Scientist: The surface our nanobody covers on this pyridoxamine 5'-phosphate oxidase N-terminal domain-containing protein, from the Terrabacteria group, is a patchwork of helices, strands and loops.

The target is: MIDPTKPKDAHAEERLRTDQIAWIGTVRPDGRPHLVPIWFLWEGESVLFFSKEDQKIRNLTHNPRATLSLDDTKFGGDVVLMEAEAELLARPSAEVVPPAYFEKYAAGIEGLGMTPEEMTATYRQAVRLRPTRFVSW

The starting nanobody is: EVQLQESGGGLVQAGGSLRLSCAASGSILSFFNVGWYRQAPGKQREVVAVITSSGSINYVDSVKGRFTISRDNAKNTVYLQMNSLKPEDTAVYYCNVKFVPLGLLEEWGKGTLVTVSS

Co-folded model of the target and the binder:
């Protein structure tokens, strides 16, 4: 998977820790692709994100296969992609969220006009993406 | 929660101008994509102009060159400057905010009426 002793993988992992926006690709029941932005936390071996029960969650209920790409590609020259299997966690976001998530998104949560508690109450579905393949350059 | 208040509507003669304002409370408006929409009697609500959180601006073709959307972050307000108004611009104008990265968060203002007489 990611090997932090390789410079390219170390760079990809640093971007996973610090970048604010990723795009998640999911598949609708009829096979049409769906692609939307998310906030996310890299947990060292997996990605954690929180959501409302919307189209991406309905898609993942039927098909746990997902793709993820970091938003900023530096004009196509600095890309982090993964293929992943999603786990829709049974425990609500408030019981799962690590302090590091709030640290990463403090300004964004405040900008939305929410407390951390309101944010996790609004976006109650926690999802863990377990990477099956990484591609970076 | 985001609370939105539109103002600046009214009655104006064709060829005239109005400036609509959308003031927000409870949030920082620059974190949202902010749009102006309008709904004429008997018609569906349609997008007029959008300013994204990154500052990108888009207009529906029928208002291009006549309307200008702008944002004043210090006042937490988005404006729609409407010039060269036409009777077909008559509608209730709504402010809308959207935030997507967690799942759609969307709020609407109550609307402000613009009437353009010939």
């Amino acid at each position: 998977m990611i090997d932090p002793t390789k410079p390219k993988d170390a760079h990809a992992e640093e971007r996973l820790r610090t970048d604010q926006i990723a795009w998640i690709g999911t598949v609708r029941p009829d096979g049409r692709p769906h692609l939307v932005p998310i906030w996310f936390l890299w947990e060292g071996e997996s990605v954690l994100f929180f959501s409302k029960e919307d189209q991406k969650i309905r898609n993942l209920t039927h098909n746990p296969r997902a793709t993820l790409s970091l938003d900023d590609t530096k004009f196509g020259g600095d890309v982090v992609l993964m293929e992943a299997e999603a786990e829709l966690l049974a425990r609500p976001s408030a019981e799962v969220v690590p302090p590091a998530y709030f640290e990463k998104y403090a300004a964004g949560i405040e900008g939305l006009g929410m407390t951390p508690e309101e944010m996790t109450a609004t976006y109650r579905q926690a999802v863990r993406l377990r990477p099956t393949r990484f591609v970076s350059w | 929660e985001v609370q939105l208040q539109e103002s600046g509507g009214g009655l104006v003669q064709a060829g005239g101008s109005l400036r609509l304002s959308c003031a927000a409370s409870g949030s920082i408006l620059s974190f949202f994509n902010v749009g102006w929409y309008r709904q004429a009697p008997g018609k569906q609500r349609e997008v007029v102009a959008v300013i994204t959180s990154s500052g990108s601006i888009n207009y529906v073709d029928s208002v291009k060159g006549r309307f200008t959307i702008s944002r004043d972050n210090a006042k937490n307000t988005v404006y729609l400057q409407m010039n060269s108004l036409k009777p077909e611009d008559t509608a209730v104008y709504y402010c809308n905010v959207k935030f997507v990265p967690l799942g759609l968060l969307e709020e609407w203002g109550k609307g402000t009426l613009v009437t353009v007489s010939s």

How do they meet?

Colleague: The structures are models, and every effect on binding is predicted from them rather than measured. With each chain numbered sequentially, not by an antibody scheme, the binder's CDR1 lies against target Ala107, Gly108, Gly111 and Leu112. CDR3 runs across target Pro37 and Trp39 toward Lys52 and Tyr123. Each step is compared with the reference, the best design so far.

Scientist: What does F32L do in CDR1?

Colleague: It is expected to be a much weaker binder. Binder Phe32 rests against target Leu112, and with leucine the complex cannot be modelled reliably. The smaller side chain may not fill the ring's space.

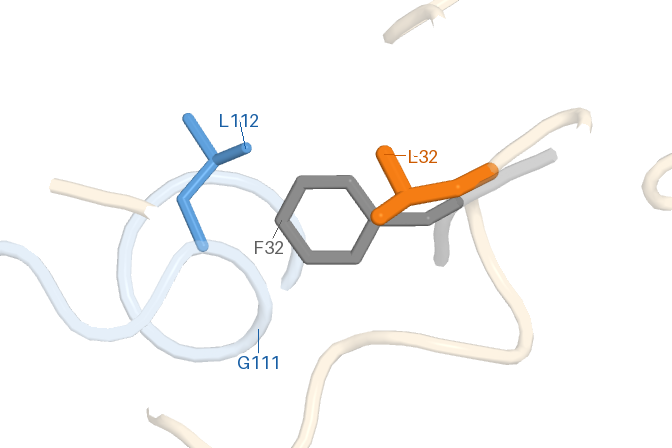
F32L beside target Gly111 and Leu112, with the old side chain gray, the new one orange and target residues blue. In every panel, a dashed line is a polar contact in that particular model; the description keeps to bonds found in a majority of the models.

Scientist: And L105E, in CDR3?

Colleague: That comes out behind in the prediction, with no dependable placement of the binder. Binder Leu105 only grazes target Lys52, Leu112, Met114 and Tyr123. Despite the lysine, those surroundings are largely nonpolar and probably suit a carboxylate poorly.

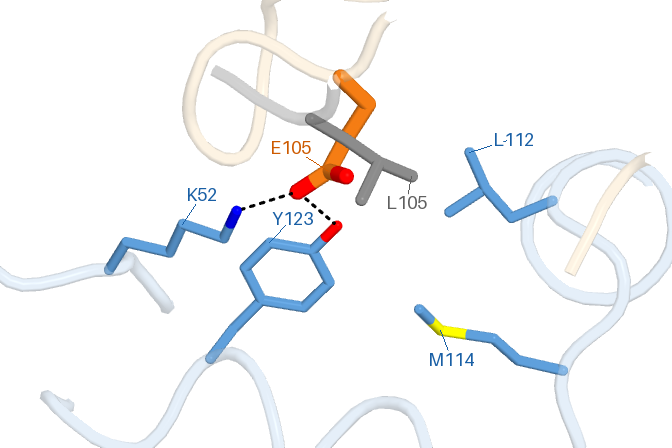
L105E with target Lys52, Leu112, Met114 and Tyr123.

Scientist: What about G26Y, in CDR1?

Colleague: It falls far behind in the prediction. Binder Gly26 just brushes target Leu112 and Gly113, and the tyrosine variant finds no convincing fit. The ring may lack room, or the loop may need glycine's flexibility.

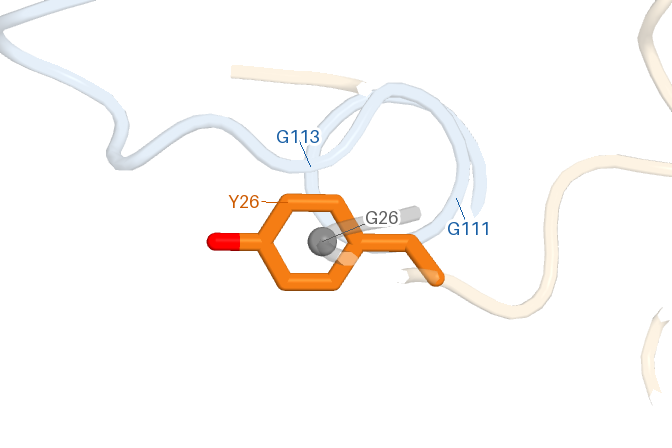
G26Y laid onto the earlier design's pose, with target Gly111 and Gly113.

Scientist: How does the CDR1 pair I28T/F31W fare?

Colleague: It is expected to be a stronger binder and becomes the reference. Binder Thr28 keeps isoleucine's packing and backbone hydrogen bond with target Gly111. Trp31 covers target Ala107, Gly108 and Gly111, as phenylalanine did, and binder Ser27 gains contact with target Leu112. Such small target residues leave a flat surface that could suit a broader ring, but neither swap can take the credit alone.

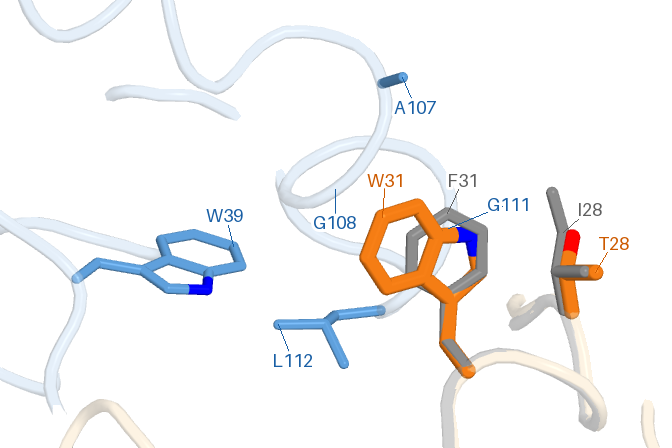
I28T/F31W with target Trp39, Ala107, Gly108, Gly111 and Leu112.

Scientist: In the same loop, S27T/T28A?

Colleague: The prediction puts it behind. Binder Thr27 trades serine's packing on target Leu112 for a hydrogen bond to the Gly111 backbone. Ala28 keeps its backbone bond to Gly111 but loses the packing, and framework Glu1 loses a backbone bond to target Gly113. The new bond apparently doesn't repay those losses.

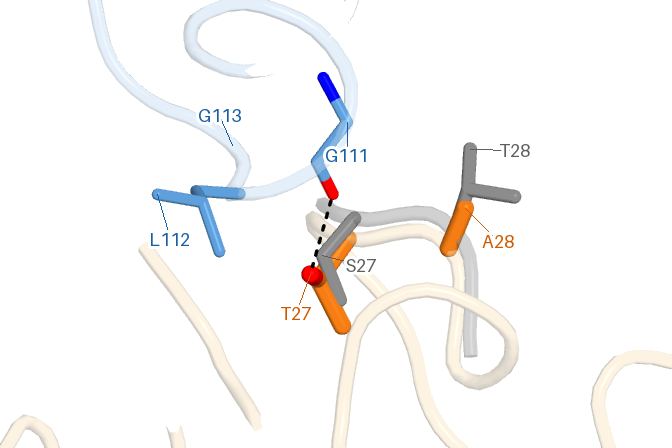
S27T/T28A with target Gly111, Leu112 and Gly113.

Scientist: What happens with V100N in CDR3?

Colleague: A much weaker binder is expected, and its position on the target is uncertain. Binder Val100 sits against target Pro37, a nonpolar contact where asparagine's amide would probably lack hydrogen-bond partners.

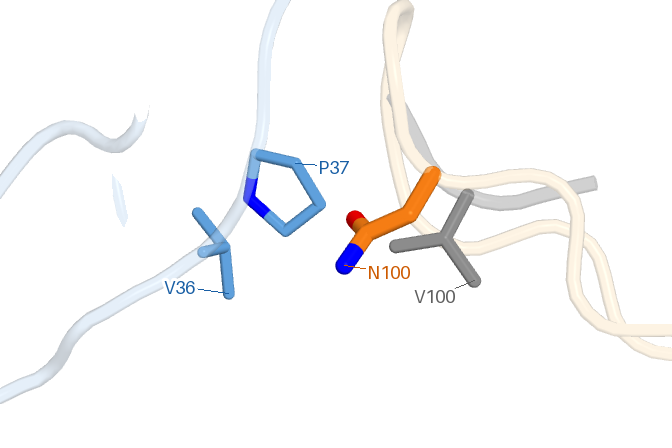
V100N with target Val36 and Pro37.

Scientist: And next door, P101L?

Colleague: That also lands far behind in the prediction. Binder Pro101 nestles against target Ile21, Pro37 and Ile38, and makes a backbone hydrogen bond with Trp39. Leucine yields no reliable complex. It is hydrophobic too, so proline's compact shape or its restraint on the loop may be what matters.

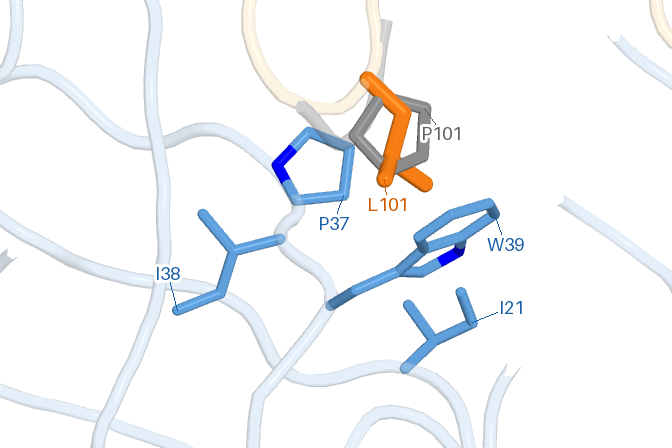
P101L with target Ile21, Pro37, Ile38 and Trp39.

Scientist: What about W31V/P101A, one swap in each loop?

Colleague: The pair is expected to be a far weaker binder, with no settled binding mode. Valine offers less surface to the target helix around Gly108, and alanine removes the ring lying against target Ile21, Pro37 and Ile38. Either could be responsible.

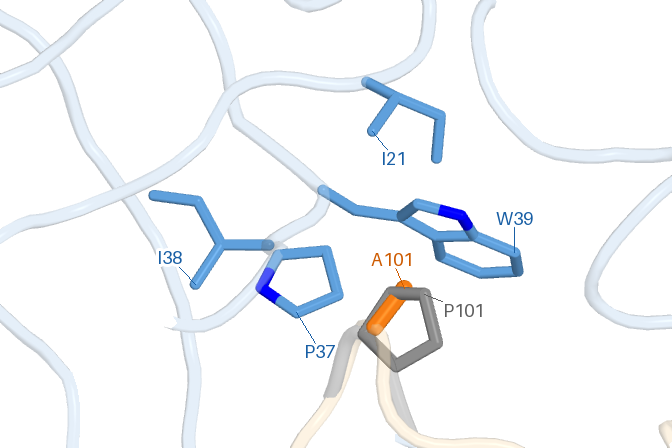
P101A with target Ile21, Pro37, Ile38 and Trp39.

Scientist: And W31V/L104P?

Colleague: Again the prediction is far behind, and the binder can't be placed with confidence. Besides losing Trp31's ring, it alters binder Leu104, whose backbone hydrogen-bonds to target Lys52. Proline restricts the backbone and lacks an amide hydrogen, so it could disturb that turn, though its effect isn't isolated.

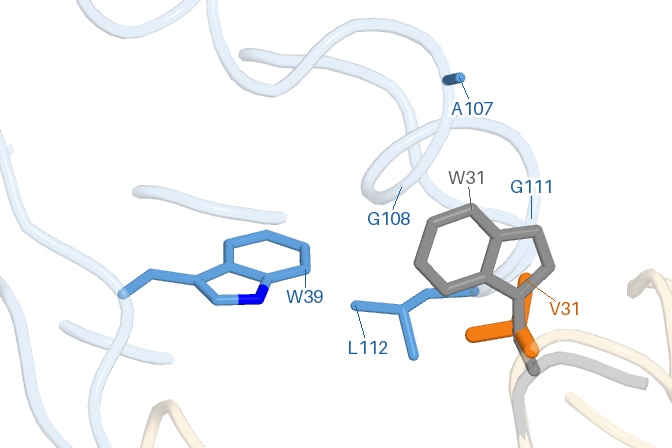
W31V with target Trp39, Ala107, Gly108, Gly111 and Leu112.

Scientist: What does L104K do by itself?

Colleague: It is expected to be a weaker binder. The backbone bond to target Lys52 survives, while binder Ser27 loses contact with target Leu112. Positive charge near a target lysine might be unfavorable, but the contacts don't clearly explain this one.

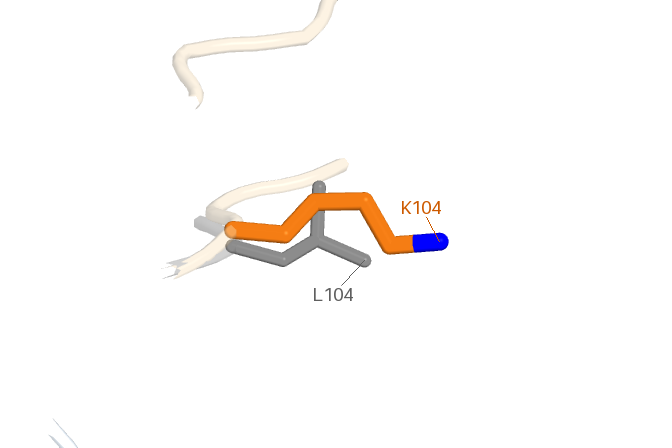
L104K, with no target residue close enough to be drawn.

Scientist: How about F99Y, also in CDR3?

Colleague: It comes out ahead in the prediction and is the new reference. Binder Tyr99 keeps phenylalanine's packing on target Trp39 and Leu112 and adds a hydrogen bond to Trp39, which plausibly explains the gain. Other contacts shift too. Binder Trp31 reaches Leu112, and the Gly103 backbone bonds to target Tyr123. Meanwhile, binder Ser27 leaves Leu112, Pro101 leaves Ile38, and Leu102 loses its backbone bond with Lys52.

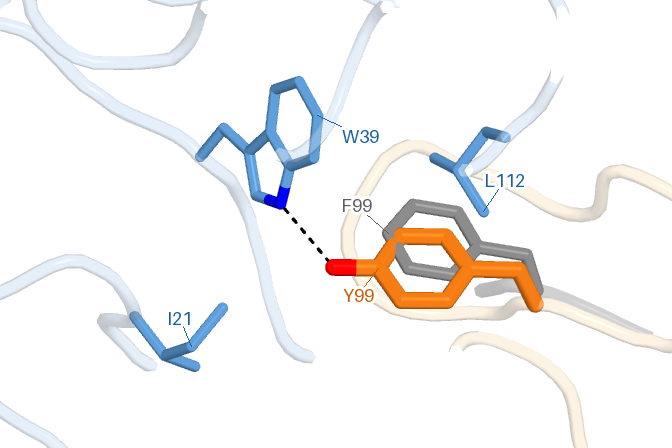
F99Y with target Ile21, Trp39 and Leu112.

Scientist: Further along that loop, G103D?

Colleague: A stronger binder is expected, so the reference now carries this swap too. Glycine offered just its backbone bond to target Tyr123. Binder Asp103 forms a salt bridge with target Lys56, hydrogen-bonds to Ser51 and the Lys52 backbone, and lies against Lys52 and Tyr123. Binder Leu102 takes over the backbone bond to Tyr123.

These gains seem to outweigh the like charge of nearby target Asp54, the lost backbone bonds from binder Pro101 to Trp39 and Leu104 to Lys52, and Leu102's lost contact with target Met119.

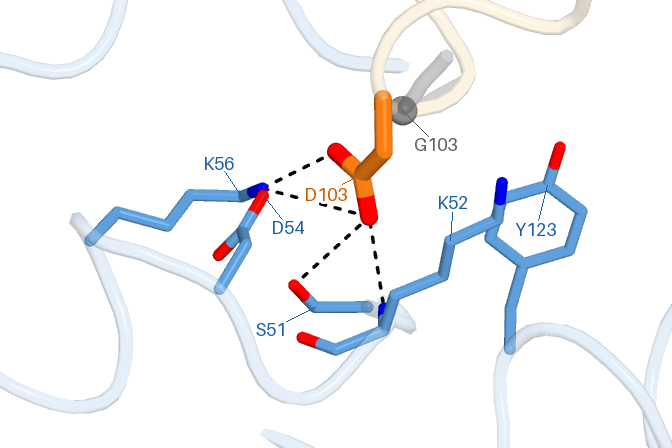
G103D with target Ser51, Lys52, Asp54, Lys56 and Tyr123.

Scientist: What if that position changes again, with D103H?

Colleague: The design drops far behind in the prediction. Histidine touches and hydrogen-bonds to target Asp54, but gives up the Lys56 salt bridge and the contacts with Ser51, Lys52 and Tyr123. A small carboxylate appears to suit this polar site much better.

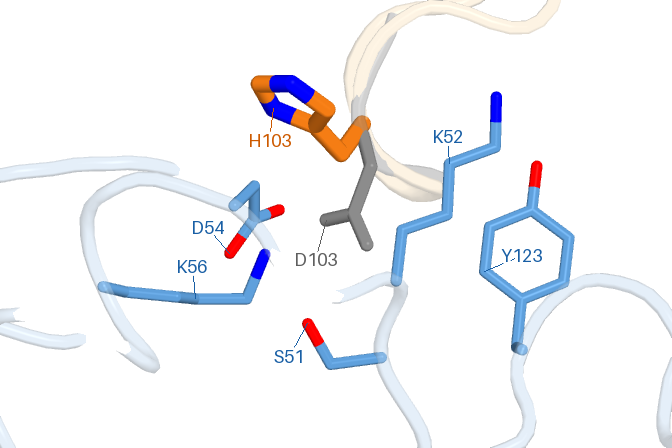
D103H with target Ser51, Lys52, Asp54, Lys56 and Tyr123.

Scientist: And P101L on the current reference?

Colleague: It is still expected to be a much weaker binder, without a trustworthy fit. Here binder Pro101 touches target Ile21, Pro37 and Ile38 with no backbone bond to Trp39, which again points to the ring itself mattering.

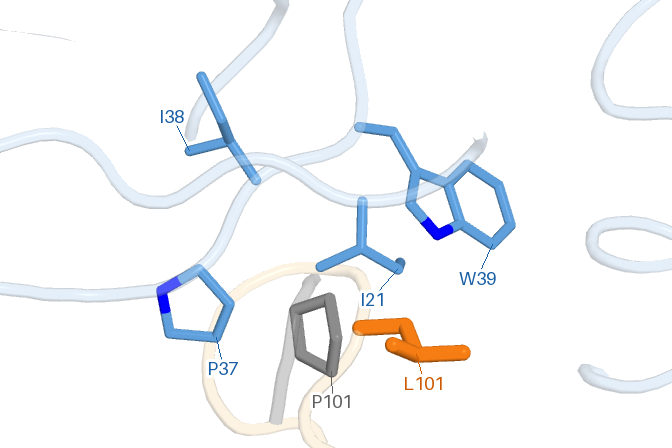
P101L with target Ile21, Pro37, Ile38 and Trp39.

Scientist: How does D103F/L105I compare?

Colleague: It trails far behind in the prediction. Binder Phe103 merely rests on target Asp54, with aspartate's polar network gone. Ile105 keeps leucine's contact with target Leu112 and adds Met114, and binder Glu1 is no longer close to the like-charged target Glu118. Given the histidine result, losing Asp103 is the likelier cause.

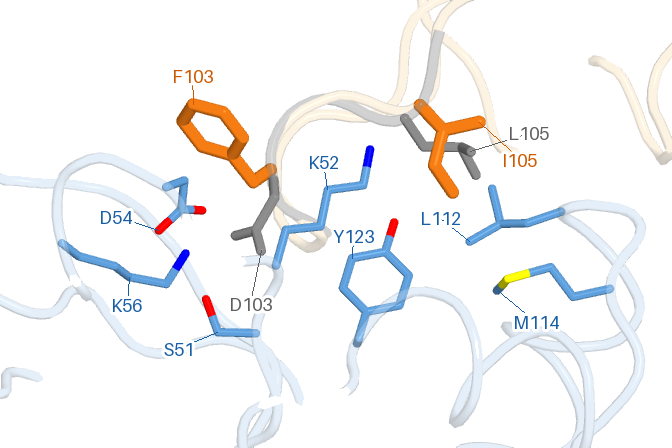
D103F/L105I with target Ser51, Lys52, Asp54, Lys56, Leu112, Met114 and Tyr123.

Scientist: What about Y99F/L102E?

Colleague: Expect a much weaker binder, for which no clear arrangement emerges. Phe99 forfeits the hydroxyl that bonds to target Trp39. Glu102 puts a charge where leucine lay against target Trp39 and Tyr123. Earlier designs tolerated Phe99, so glutamate is the stronger suspect, though it isn't isolated.

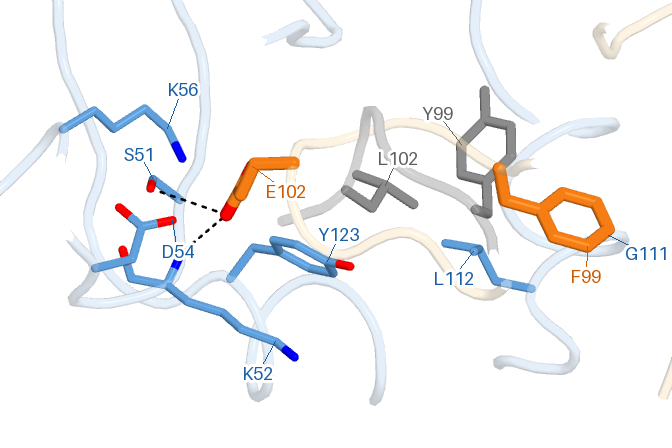
Y99F/L102E with target Ser51, Lys52, Asp54, Lys56, Gly111, Leu112 and Tyr123.

Scientist: And S27Q/L102P?

Colleague: The prediction leaves it far behind, with the binder's placement unresolved. Glutamine is bulkier than binder Ser27, which touches target Leu112 in this reference. Proline could disrupt both Leu102's aromatic contacts and its backbone bond to target Tyr123. Either swap may be responsible.

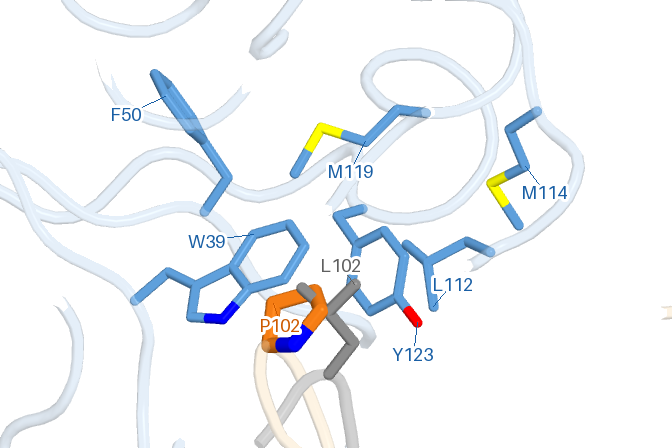
L102P with target Trp39, Phe50, Leu112, Met114, Met119 and Tyr123.

Scientist: Which design is best overall?

Colleague: The one carrying I28T/F31W/F99Y/G103D. It is expected to be a much stronger binder than the start, although its modelled interface is only moderately confident.

Its sequence is: EVQLQESGGGLVQAGGSLRLSCAASGSTLSWFNVGWYRQAPGKQREVVAVITSSGSINYVDSVKGRFTISRDNAKNTVYLQMNSLKPEDTAVYYCNVKYVPLDLLEEWGKGTLVTVSS

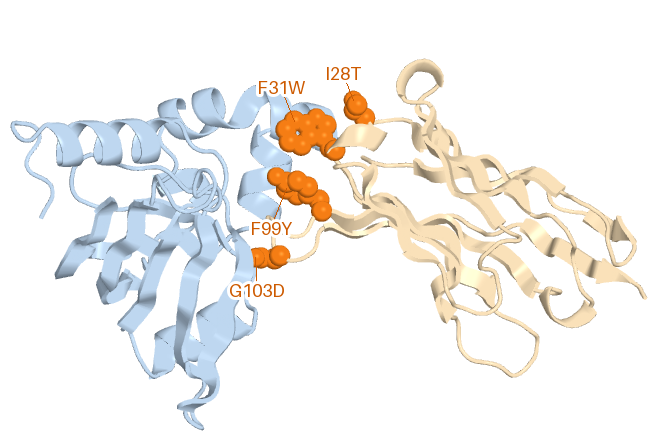
The whole final complex, with the target pale blue, the binder pale orange and side chains that differ from the start as orange spheres.

Scientist: So what does this target want from a binder?

Colleague: The predictions favor aromatic rings at binder positions 31 and 32, covering target Ala107, Gly108, Gly111 and Leu112, with Thr28 against Gly111. In CDR3 they favor Tyr99, which both packs against and bonds to target Trp39, then a nonpolar run of Val100, Pro101 and Leu102 across target Pro37, Ile21, Ile38, Trp39 and Tyr123. Position 103 does best with aspartate, facing target Ser51, Lys52 and Lys56.

They disfavor bulk at binder position 26, leucine at 32 or 101, asparagine at 100, rings at 103, lysine at 104 and glutamate at 105. Shrinking Trp31, replacing Leu102 or putting proline at 104 also looks risky, though that evidence comes only from paired swaps.